The target is sporulation protein YabP from Anoxybacter fermentans.

Target sequence: MSSFEHKGENHEFTLTNRKYLSMSGVKEVISYNEHQIHLETVQGSCLVKGNGLNIQHLNLENGKLVVEGEISTIDYNVSGGRGFINRIFK

Starting antibody Fv, with heavy (HC) and light (LC) chains each numbered sequentially: VH: EVQLVESGGGLVQPGGSLRLSCAASGFTSRYDVMHWVRQAPGKGLEWVAAIAPKTGNAYYADSVKGRFTISADTSKNTAYLQMNSLRAEDTAVYYCSRLTYFTYMDVWGQGTLVTVSS VL: DIQMTQSPSSLSASVGDRVTITCRASQDIDDYLAWYQQKPGKAPKLLIYSADYLQSGVPSRFSGSRSGTDFTLTISSLQPEDFATYYCQQDYGDSLTFGQGTKVEIK

Structure prediction before any mutation:
């Protein structure tokens, strides 16, 4: 079959004890604070929510991200927001 | 640390034009949304305009639509407000501010005074 | 435009008092609301975003809450540096309207 399937970089994550999030396929950190991290990944936008969030490691050359904190949400439906910020980036 | 510095304020006659600049320094992102907010002497805050440099999309308050144009030059990390057909009620301190996706207007400049008077 | 009605317009309080400021939106704005503090001659400073998240570096005596279209900023124990004017702002609509402000003065 076509060799063009599965040519993209993989996006995977492991969440350990809701305290450590290790993620691959990260293209960019769009914005972050201690409550939310908005990412662009090879599989689309991703929103990580929680408390006391801190980026422990970020290497955009290999697309690796490590977040520590109390993680409550990992959400890929980021464009579903209704606020001004979501509309101005359409 | 991100810092914003406004410039270009001054005295102008009604019907005149003025161009404000907002220069950003420090860490900036093409995902920043740049805003202008004004405050007339002794009055509250009034939002004026916003631009997302990444998309070029811009929004304006009704009070300035058709007279003011917001723009950005990403190569200079600078946002601009072109103000035409100025009126006495446009007299205010003009602040630029940055809005991030989650932290709202977390960085503000010091303001530049625009006075519209005969 | 979405109008933000702030109350009271001003208040007098003593150090140590619990202070509550209310902002009502003219329509549902979900949690798209921020609170700012402004001292004379200075630019505003962000205190609270998304209705109840505390901005980094802001003292924990500040808190925000929401009930429907009513939003509240609370200062649990007023300090001398908290005498200022406070503004709410919505970022739900295409225009980012502010409330008219609440001046907190020393009694």
């Amino acid at each position: 079959m076509s060799s063009f399937e599965h040519k993209g970089e993989n996006h995977e994550f492991t969440l350990t004890n809701r305290k450590y999030l290790s993620m691959s396929g990260v293209k960019e950190v769009i914005s972050y604070n201690e409550h939310q991290i908005h990412l662009e990944t090879v599989q689309g936008s991703c929103l990580v929510k929680g408390n006391g969030l801190n980026i422990q490691h970020l290497n955009l050359e290999n697309g690796k991200l490590v977040v520590e904190g109390e993680i409550s949400t990992i959400d890929y439906n980021v464009s579903g927001g209704r606020g001004f910020i979501n509309r101005i980036f359409k | 640390e991100v810092q914003l510095v406004e410039s270009g304020g001054g005295l102008v006659q009604p019907g005149g034009s003025l161009r404000l600049s907002c220069a950003a320094s420090g860490f900036t992102s093409r995902y920043d949304v740049m805003h202008w907010v004004r405050q007339a002497p002794g009055k509250g805050l009034e939002w004026v305009a916003a631009i997302a440099p990444k998309t070029g999309n811009a929004y304006y308050a009704d009070s300035v639509k058709g007279r003011f144009t917001i723009s950005a030059d990403t190569s200079k990390n600078t946002a601009y407000l072109q103000m035409n057909s100025l009126r006495a009620e446009d007299t205010a301190v003009y602040y630029c501010s940055r809005l991030t996706y989650f932290t709202y207007m977390d960085v503000w400049g010091q303001g530049t005074l625009v006075t519209v008077s005969s | 435009d979405i109008q933000m009605t702030q109350s009271p317009s001003s208040l007098s309080a003593s150090v140590g008092d619990r202070v509550t400021i209310t902002c009502r939106a003219s329509q549902d704005i979900d949690d798209y609301l921020a609170w700012y503090q402004q001292k004379p001659g200075k630019a505003p400073k962000l205190l609270i975003y998304s209705a109840d998240y505390l901005q980094s570096g802001v003292p924990s005596r500040f808190s925000g809450s929401r009930s429907g279209t009513d939003f509240t900023l609370t200062i649990s124990s007023l300090q001398p540096e908290d005498f200022a004017t406070y503004y709410c702002q919505q970022d739900y609509g295409d225009s980012l309207t502010f409330g008219q402000g609440t001046k907190v003065e020393i009694k």

All structures and outcomes here are computed predictions, and none has been tested in the laboratory.

## Variant 1: HC 35, LC 94

The swaps are HC H35->W and LC D94->Q. The histidine packs against F84 in a target helix, and the aspartate forms a salt bridge with nearby target R87. The modelled interaction gets weaker than in the starting design, which remains the working design. No reliable pose emerges. Glutamine cannot supply the charge for the bridge, but either swap could be responsible.

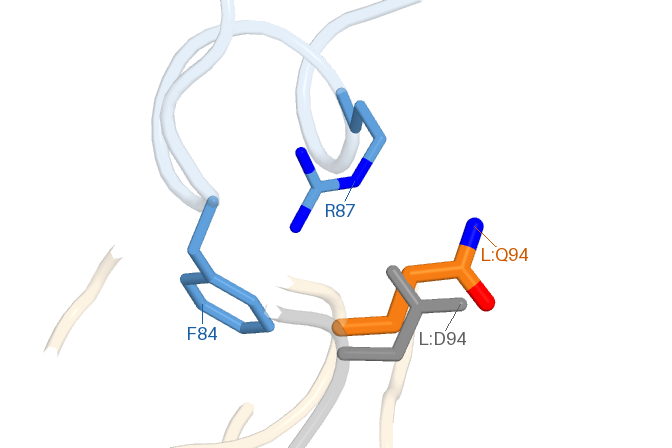
LC D94->Q near target F84 and R87, with the old side chain gray, the new one orange and target residues blue. Dashes in these pictures mark polar contacts in a single prediction; the description keeps to bonds found in a majority of the models.

## Variant 2: HC 51, 57, 102

This variant combines HC I51->Y, N57->L and F102->L. I51 grazes target I88, N57 hydrogen-bonds to the backbone of target I88 and K90, and F102 rests on target strand residues including H38 and L47. The result is a weaker modelled interaction, with uncertain placement. Leucine lacks both asparagine's polar amide and phenylalanine's broad ring, so either loss may matter.

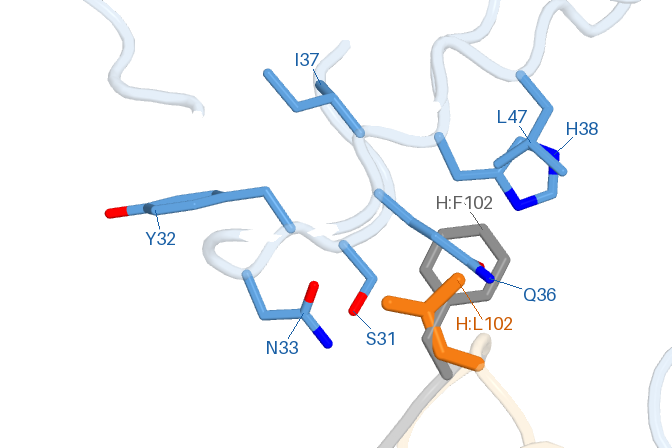
HC F102->L beside target S31, Q36, I37, H38 and L47.

## Variant 3: HC 31, 55, 57

Here the swaps are HC Y31->D, T55->I and N57->D. Y31 hydrogen-bonds to target E28 and packs on target I30 and F89, while T55 and N57 both bond to the target backbone at I88. The modelled interaction weakens, and the pose is unresolved. Aspartate might repel target E28, and neither new side chain at HC 55 or 57 can donate a hydrogen bond.

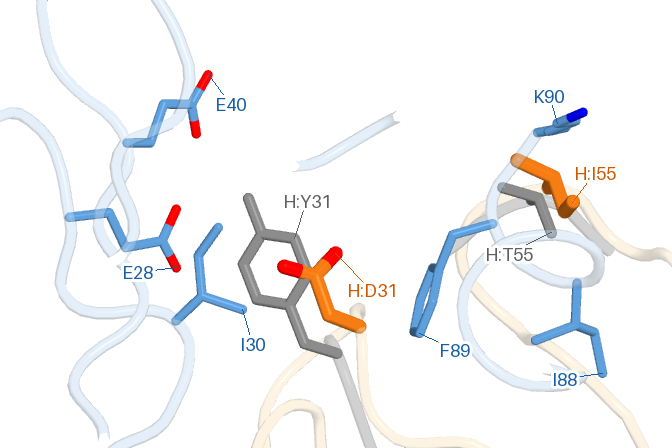
HC Y31->D and T55->I with target E28, I30, I88 and F89.

## Variant 4: HC 101, LC 32

HC Y101->S accompanies LC Y32->D. The HC tyrosine packs on target H38 and I85 and hydrogen-bonds to target N86; the LC tyrosine lies against target G83. Together the swaps weaken the modelled interaction. No dependable pose remains, perhaps because too much aromatic surface disappears at once.

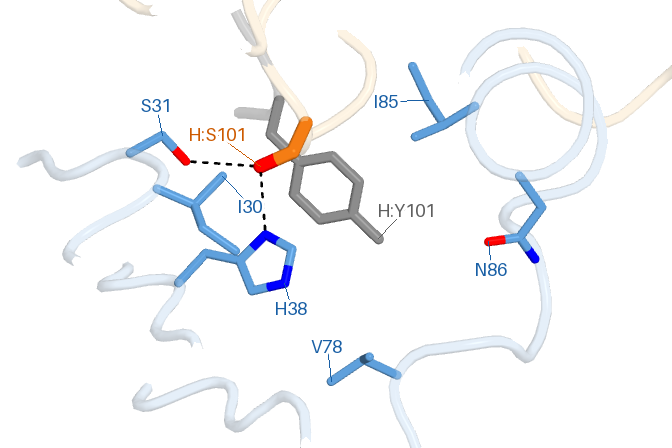
HC Y101->S near target S31, H38, I85 and N86.

## Variant 5: LC 96

LC L96->S replaces a CDR-L3 leucine that packs against target F84. The modelled interaction gets weaker. Although the new contacts cannot be trusted, a small polar serine probably leaves that ring less well covered.

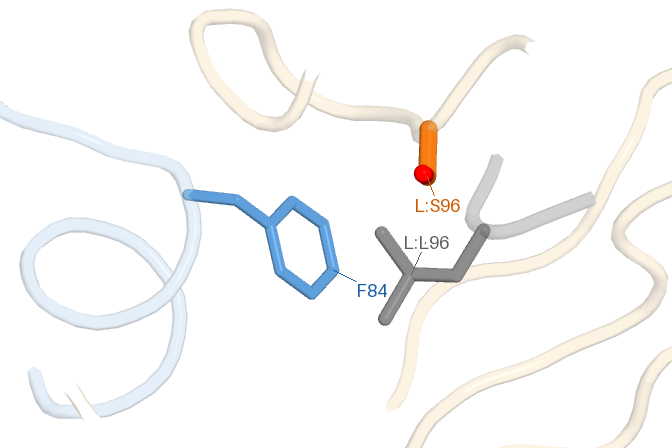
LC L96->S beside target F84.

## Variant 6: HC 57, 102, LC 32

HC N57->D and F102->L are joined by LC Y32->F. The original residues engage, respectively, the target backbone at I88 and K90, the strand surface around target H38, and target G83. Again the modelled interaction is weaker, without a convincing pose. Both HC swaps have appeared in weaker variants, but never alone, so the cause stays open.

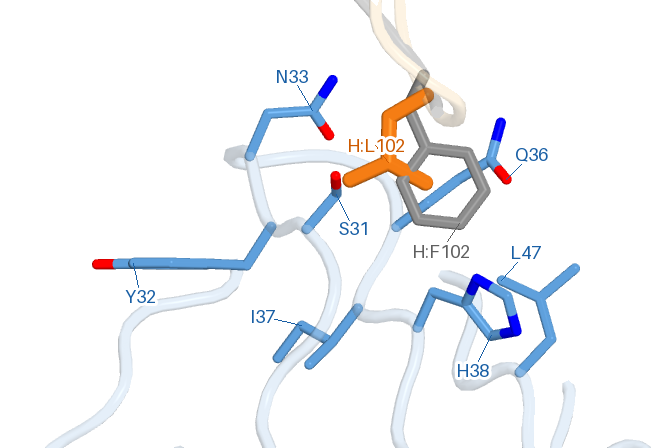
HC F102->L with target S31, Q36, H38 and L47.

## Variant 7: HC 55, 100

The pair is HC T55->Y and T100->D. T55 bonds to the backbone of target I88 and packs on target F89, whereas T100 only brushes target S31 and I85. Weakening of the modelled interaction follows, and placement is unclear. Tyrosine may be too long to preserve the backbone bond, or aspartate may be costly to bury.

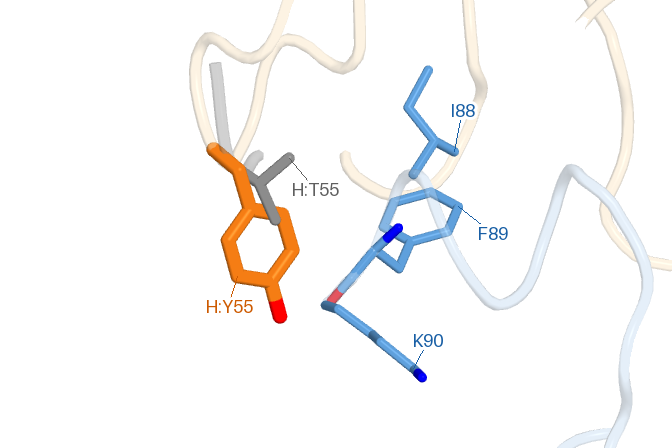
HC T55->Y near target I88, F89 and K90.

## Variant 8: HC 57, 101

HC N57->F and Y101->Q alter the backbone partner of target I88 and K90 and the ring lying on target H38 and I85. The modelled interaction comes out weaker, with no trustworthy pose. Like leucine and aspartate at HC 57, phenylalanine has no side-chain donor, a plausible but unisolated cause.

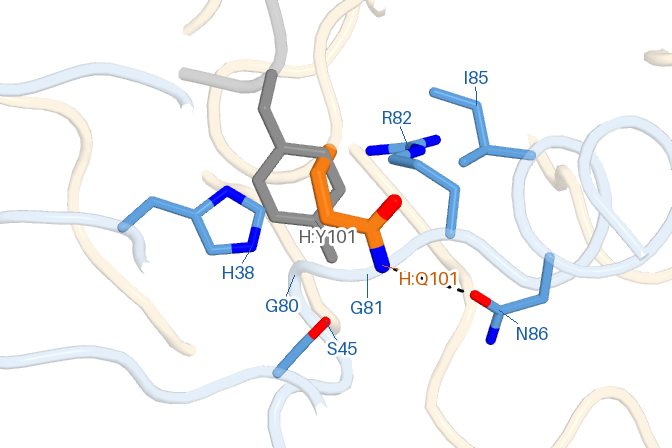
HC Y101->Q near target H38, R82, I85 and N86.

## Variant 9: HC 101

HC Y101->S now appears alone, removing the ring that contacts target H38, I85 and N86. The modelled interaction is essentially unchanged, and the working design stays as it is. Serine hydrogen-bonds to target S31 and still touches target I85, while HC F102 loses target I37 and L47. The new bond may offset the lost packing. This also implicates LC Y32->D, alone or in combination, in variant 4's result.

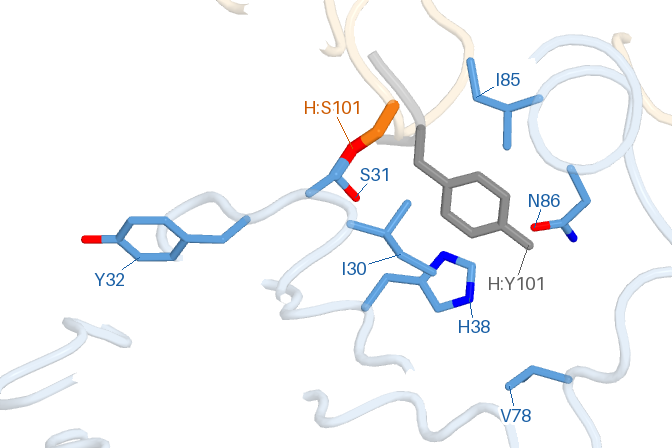
HC Y101->S with target S31, H38, I85 and N86.

## Variant 10: LC 93

LC G93->R adds a long side chain to a glycine whose backbone hydrogen-bonds to target R87. This makes the modelled interaction weaker and leaves the pose in doubt. Arginine may crowd the loop or repel target R82 and R87.

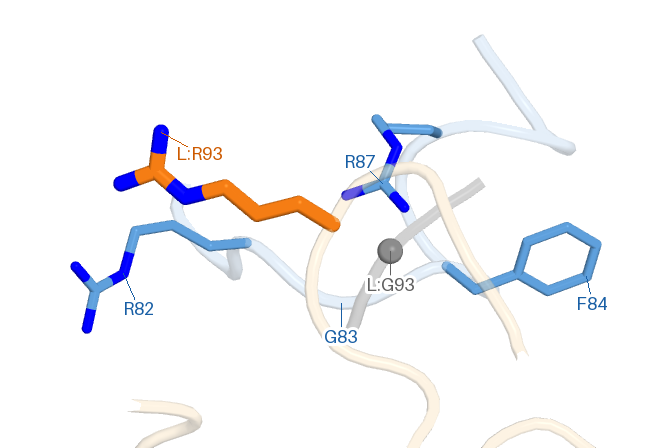
LC G93->R near target R82, G83, F84 and R87.

## Variant 11: HC 32

HC D32->T changes a CDR-H1 residue with no consistent target contact. The modelled interaction gets stronger, and this becomes the working design.

Threonine only grazes target Y32 and F89, but the pose shifts. HC R30 and Y31 let go of target E28, HC Y31 gains packing on target V29 and S31, and HC V2 reaches target E34. The threonine's own contacts hardly explain the gain; removing a charge may let the loop settle differently against the strand.

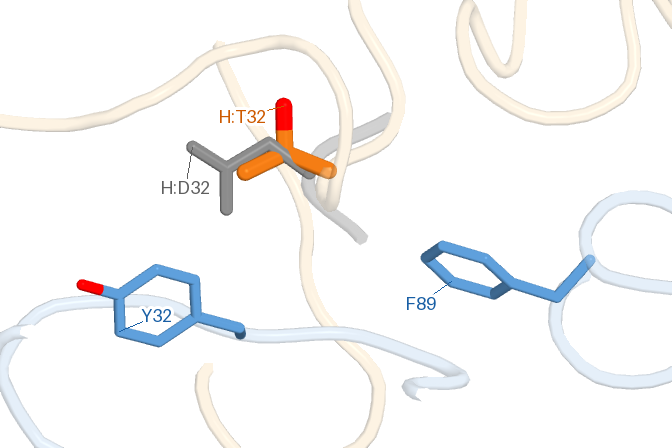
HC D32->T beside target Y32 and F89, with the old binder laid onto the new pose.

## Variant 12: HC 99, 101, LC 32

The swaps are HC L99->Q, HC Y101->S and LC Y32->D. In the working design, L99 packs on target I85, Y101 touches target I30, H38, I85, N86 and F89, and LC Y32 rests against target R82. The modelled interaction becomes much stronger, and all three swaps are carried forward.

Glutamine keeps the I85 contact. Serine hydrogen-bonds to target S31 and H38 through its side chain and to target S31 and Q36 through its backbone, while aspartate barely reaches target G83. A small polar residue may let CDR-H3 fit closely against the strands, though no swap can take sole credit. Two of these swaps made up variant 4, so their effect evidently depends on context, here HC T32 and Q99.

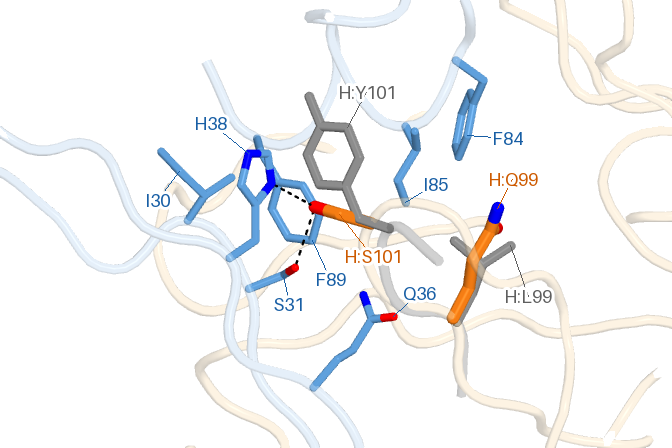
HC Y101->S and L99->Q with target S31, Q36, H38 and I85.

## Variant 13: HC 35, LC 95

HC H35->W enlarges a residue packed against target F84, and LC S95->Y changes one with no regular target contact. A stronger modelled interaction results, so both swaps enter the working design.

Tryptophan retains the F84 contact, while tyrosine stays clear of the target. The backbone bond to target F84 passes from LC D91 to LC G93, which releases target R87. HC T100 trades a hydrogen bond with target N33 for packing on target Y32. The larger ring may cover F84 better, but the swaps are not separated. Tryptophan's different showing in variant 1 could reflect LC D94->Q or the earlier background.

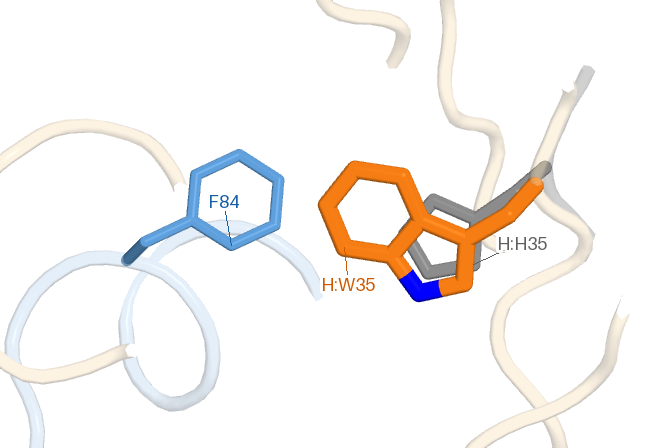
HC H35->W beside target F84.

## Variant 14: HC 59, 98, 104

HC Y59->E, R98->T and Y104->Q come together. Y59 packs on target F84 and I88, R98 forms a salt bridge with target E34, and Y104 hydrogen-bonds to target R82. The modelled interaction gets far weaker, and no credible pose is found. Placing a charge against hydrophobic residues and removing a salt bridge are both likely costs.

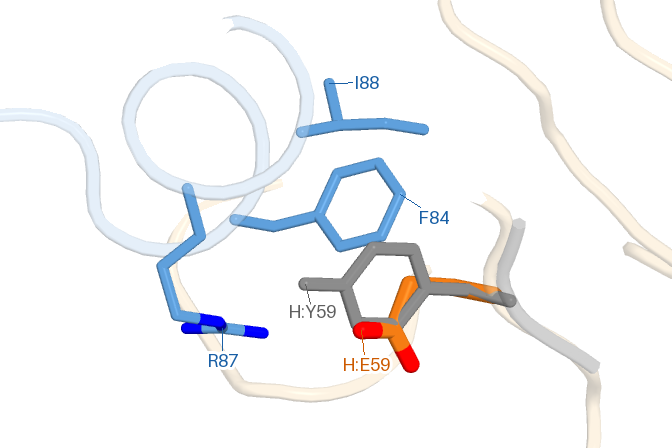
HC Y59->E near target F84, R87 and I88.

## Variant 15: HC 101

HC S101->A removes the hydroxyl that hydrogen-bonds to target S31 and H38. The modelled interaction weakens sharply. Alanine keeps the backbone bond to target S31 and packs on target H38, but the side-chain bonds vanish, along with a backbone bond to target R82. HC Q99 also loses target I85. In this pose, small size alone seems insufficient: the hydroxyl probably anchors the loop.

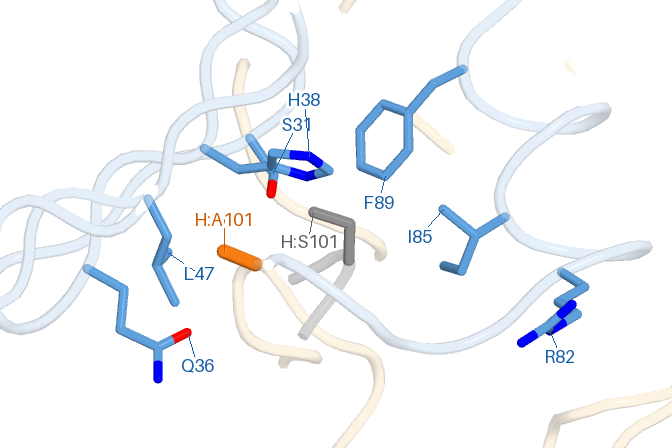
HC S101->A with target S31, H38, R82 and I85.

## Variant 16: HC 57, 101, 102

This variant carries HC N57->Y, S101->M and F102->L. N57 bonds to the target backbone at R87, I88 and K90, S101 bonds to target S31 and H38, and F102 packs on target H38, L47, V78 and S79. The modelled interaction is much weaker.

Tyrosine makes no lasting contact, methionine exchanges side-chain hydrogen bonds for packing, and leucine retains only target L47. HC T55 also loses its grip. New packing elsewhere apparently cannot compensate, though the individual costs are unknown.

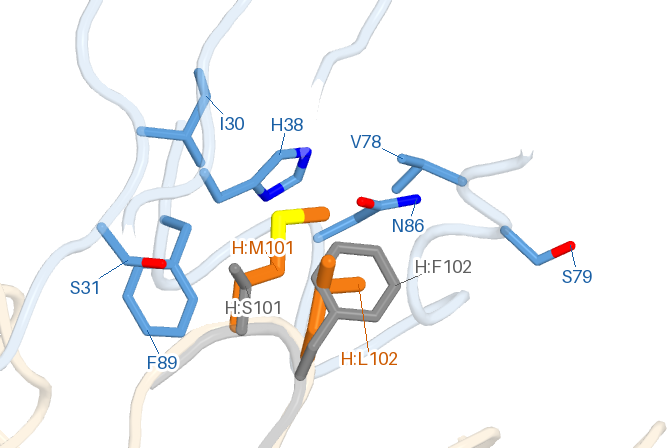
HC S101->M and F102->L with target S31, H38, V78, S79 and F89.

## What the target wants

The best design is variant 13, carrying HC D32->T, H35->W, L99->Q and Y101->S with LC Y32->D and S95->Y. Its modelled interaction is far stronger than the starting design's, and its interface is predicted with moderate confidence.

Final sequence: VH: EVQLVESGGGLVQPGGSLRLSCAASGFTSRYTVMWWVRQAPGKGLEWVAAIAPKTGNAYYADSVKGRFTISADTSKNTAYLQMNSLRAEDTAVYYCSRQTSFTYMDVWGQGTLVTVSS VL: DIQMTQSPSSLSASVGDRVTITCRASQDIDDDLAWYQQKPGKAPKLLIYSADYLQSGVPSRFSGSRSGTDFTLTISSLQPEDFATYYCQQDYGDYLTFGQGTKVEIK

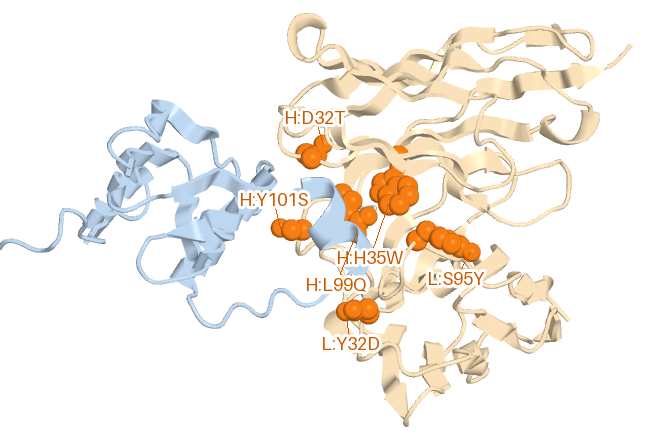
The final complex, with the target pale blue, the binder pale orange and side chains that differ from the start as orange spheres.

The predictions favor hydrophobic cover for target F84, I85, I88 and F89, supplied by HC V33, W35, A50 and Y59, with leucine preferred to serine at LC 96. Short hydrogen-bond donors, HC T55 and N57, suit the backbone at that helix's end. Along the target strands, they favor a neutral threonine at HC 32, a serine at HC 101 bonding to target S31 and H38, and an aromatic ring at HC 102. Complementary charges complete the interface: HC K54 and R98 meet target E28 and E34, while LC D91 and D94 meet target R82 and R87.

Single swaps argue against removing the HC 101 hydroxyl, making LC 96 small and polar, or putting arginine at LC 93. Evidence from combined swaps also discourages, less firmly, replacing HC T55 or N57, shrinking HC F102, or breaking the salt bridges of HC R98 and LC D94.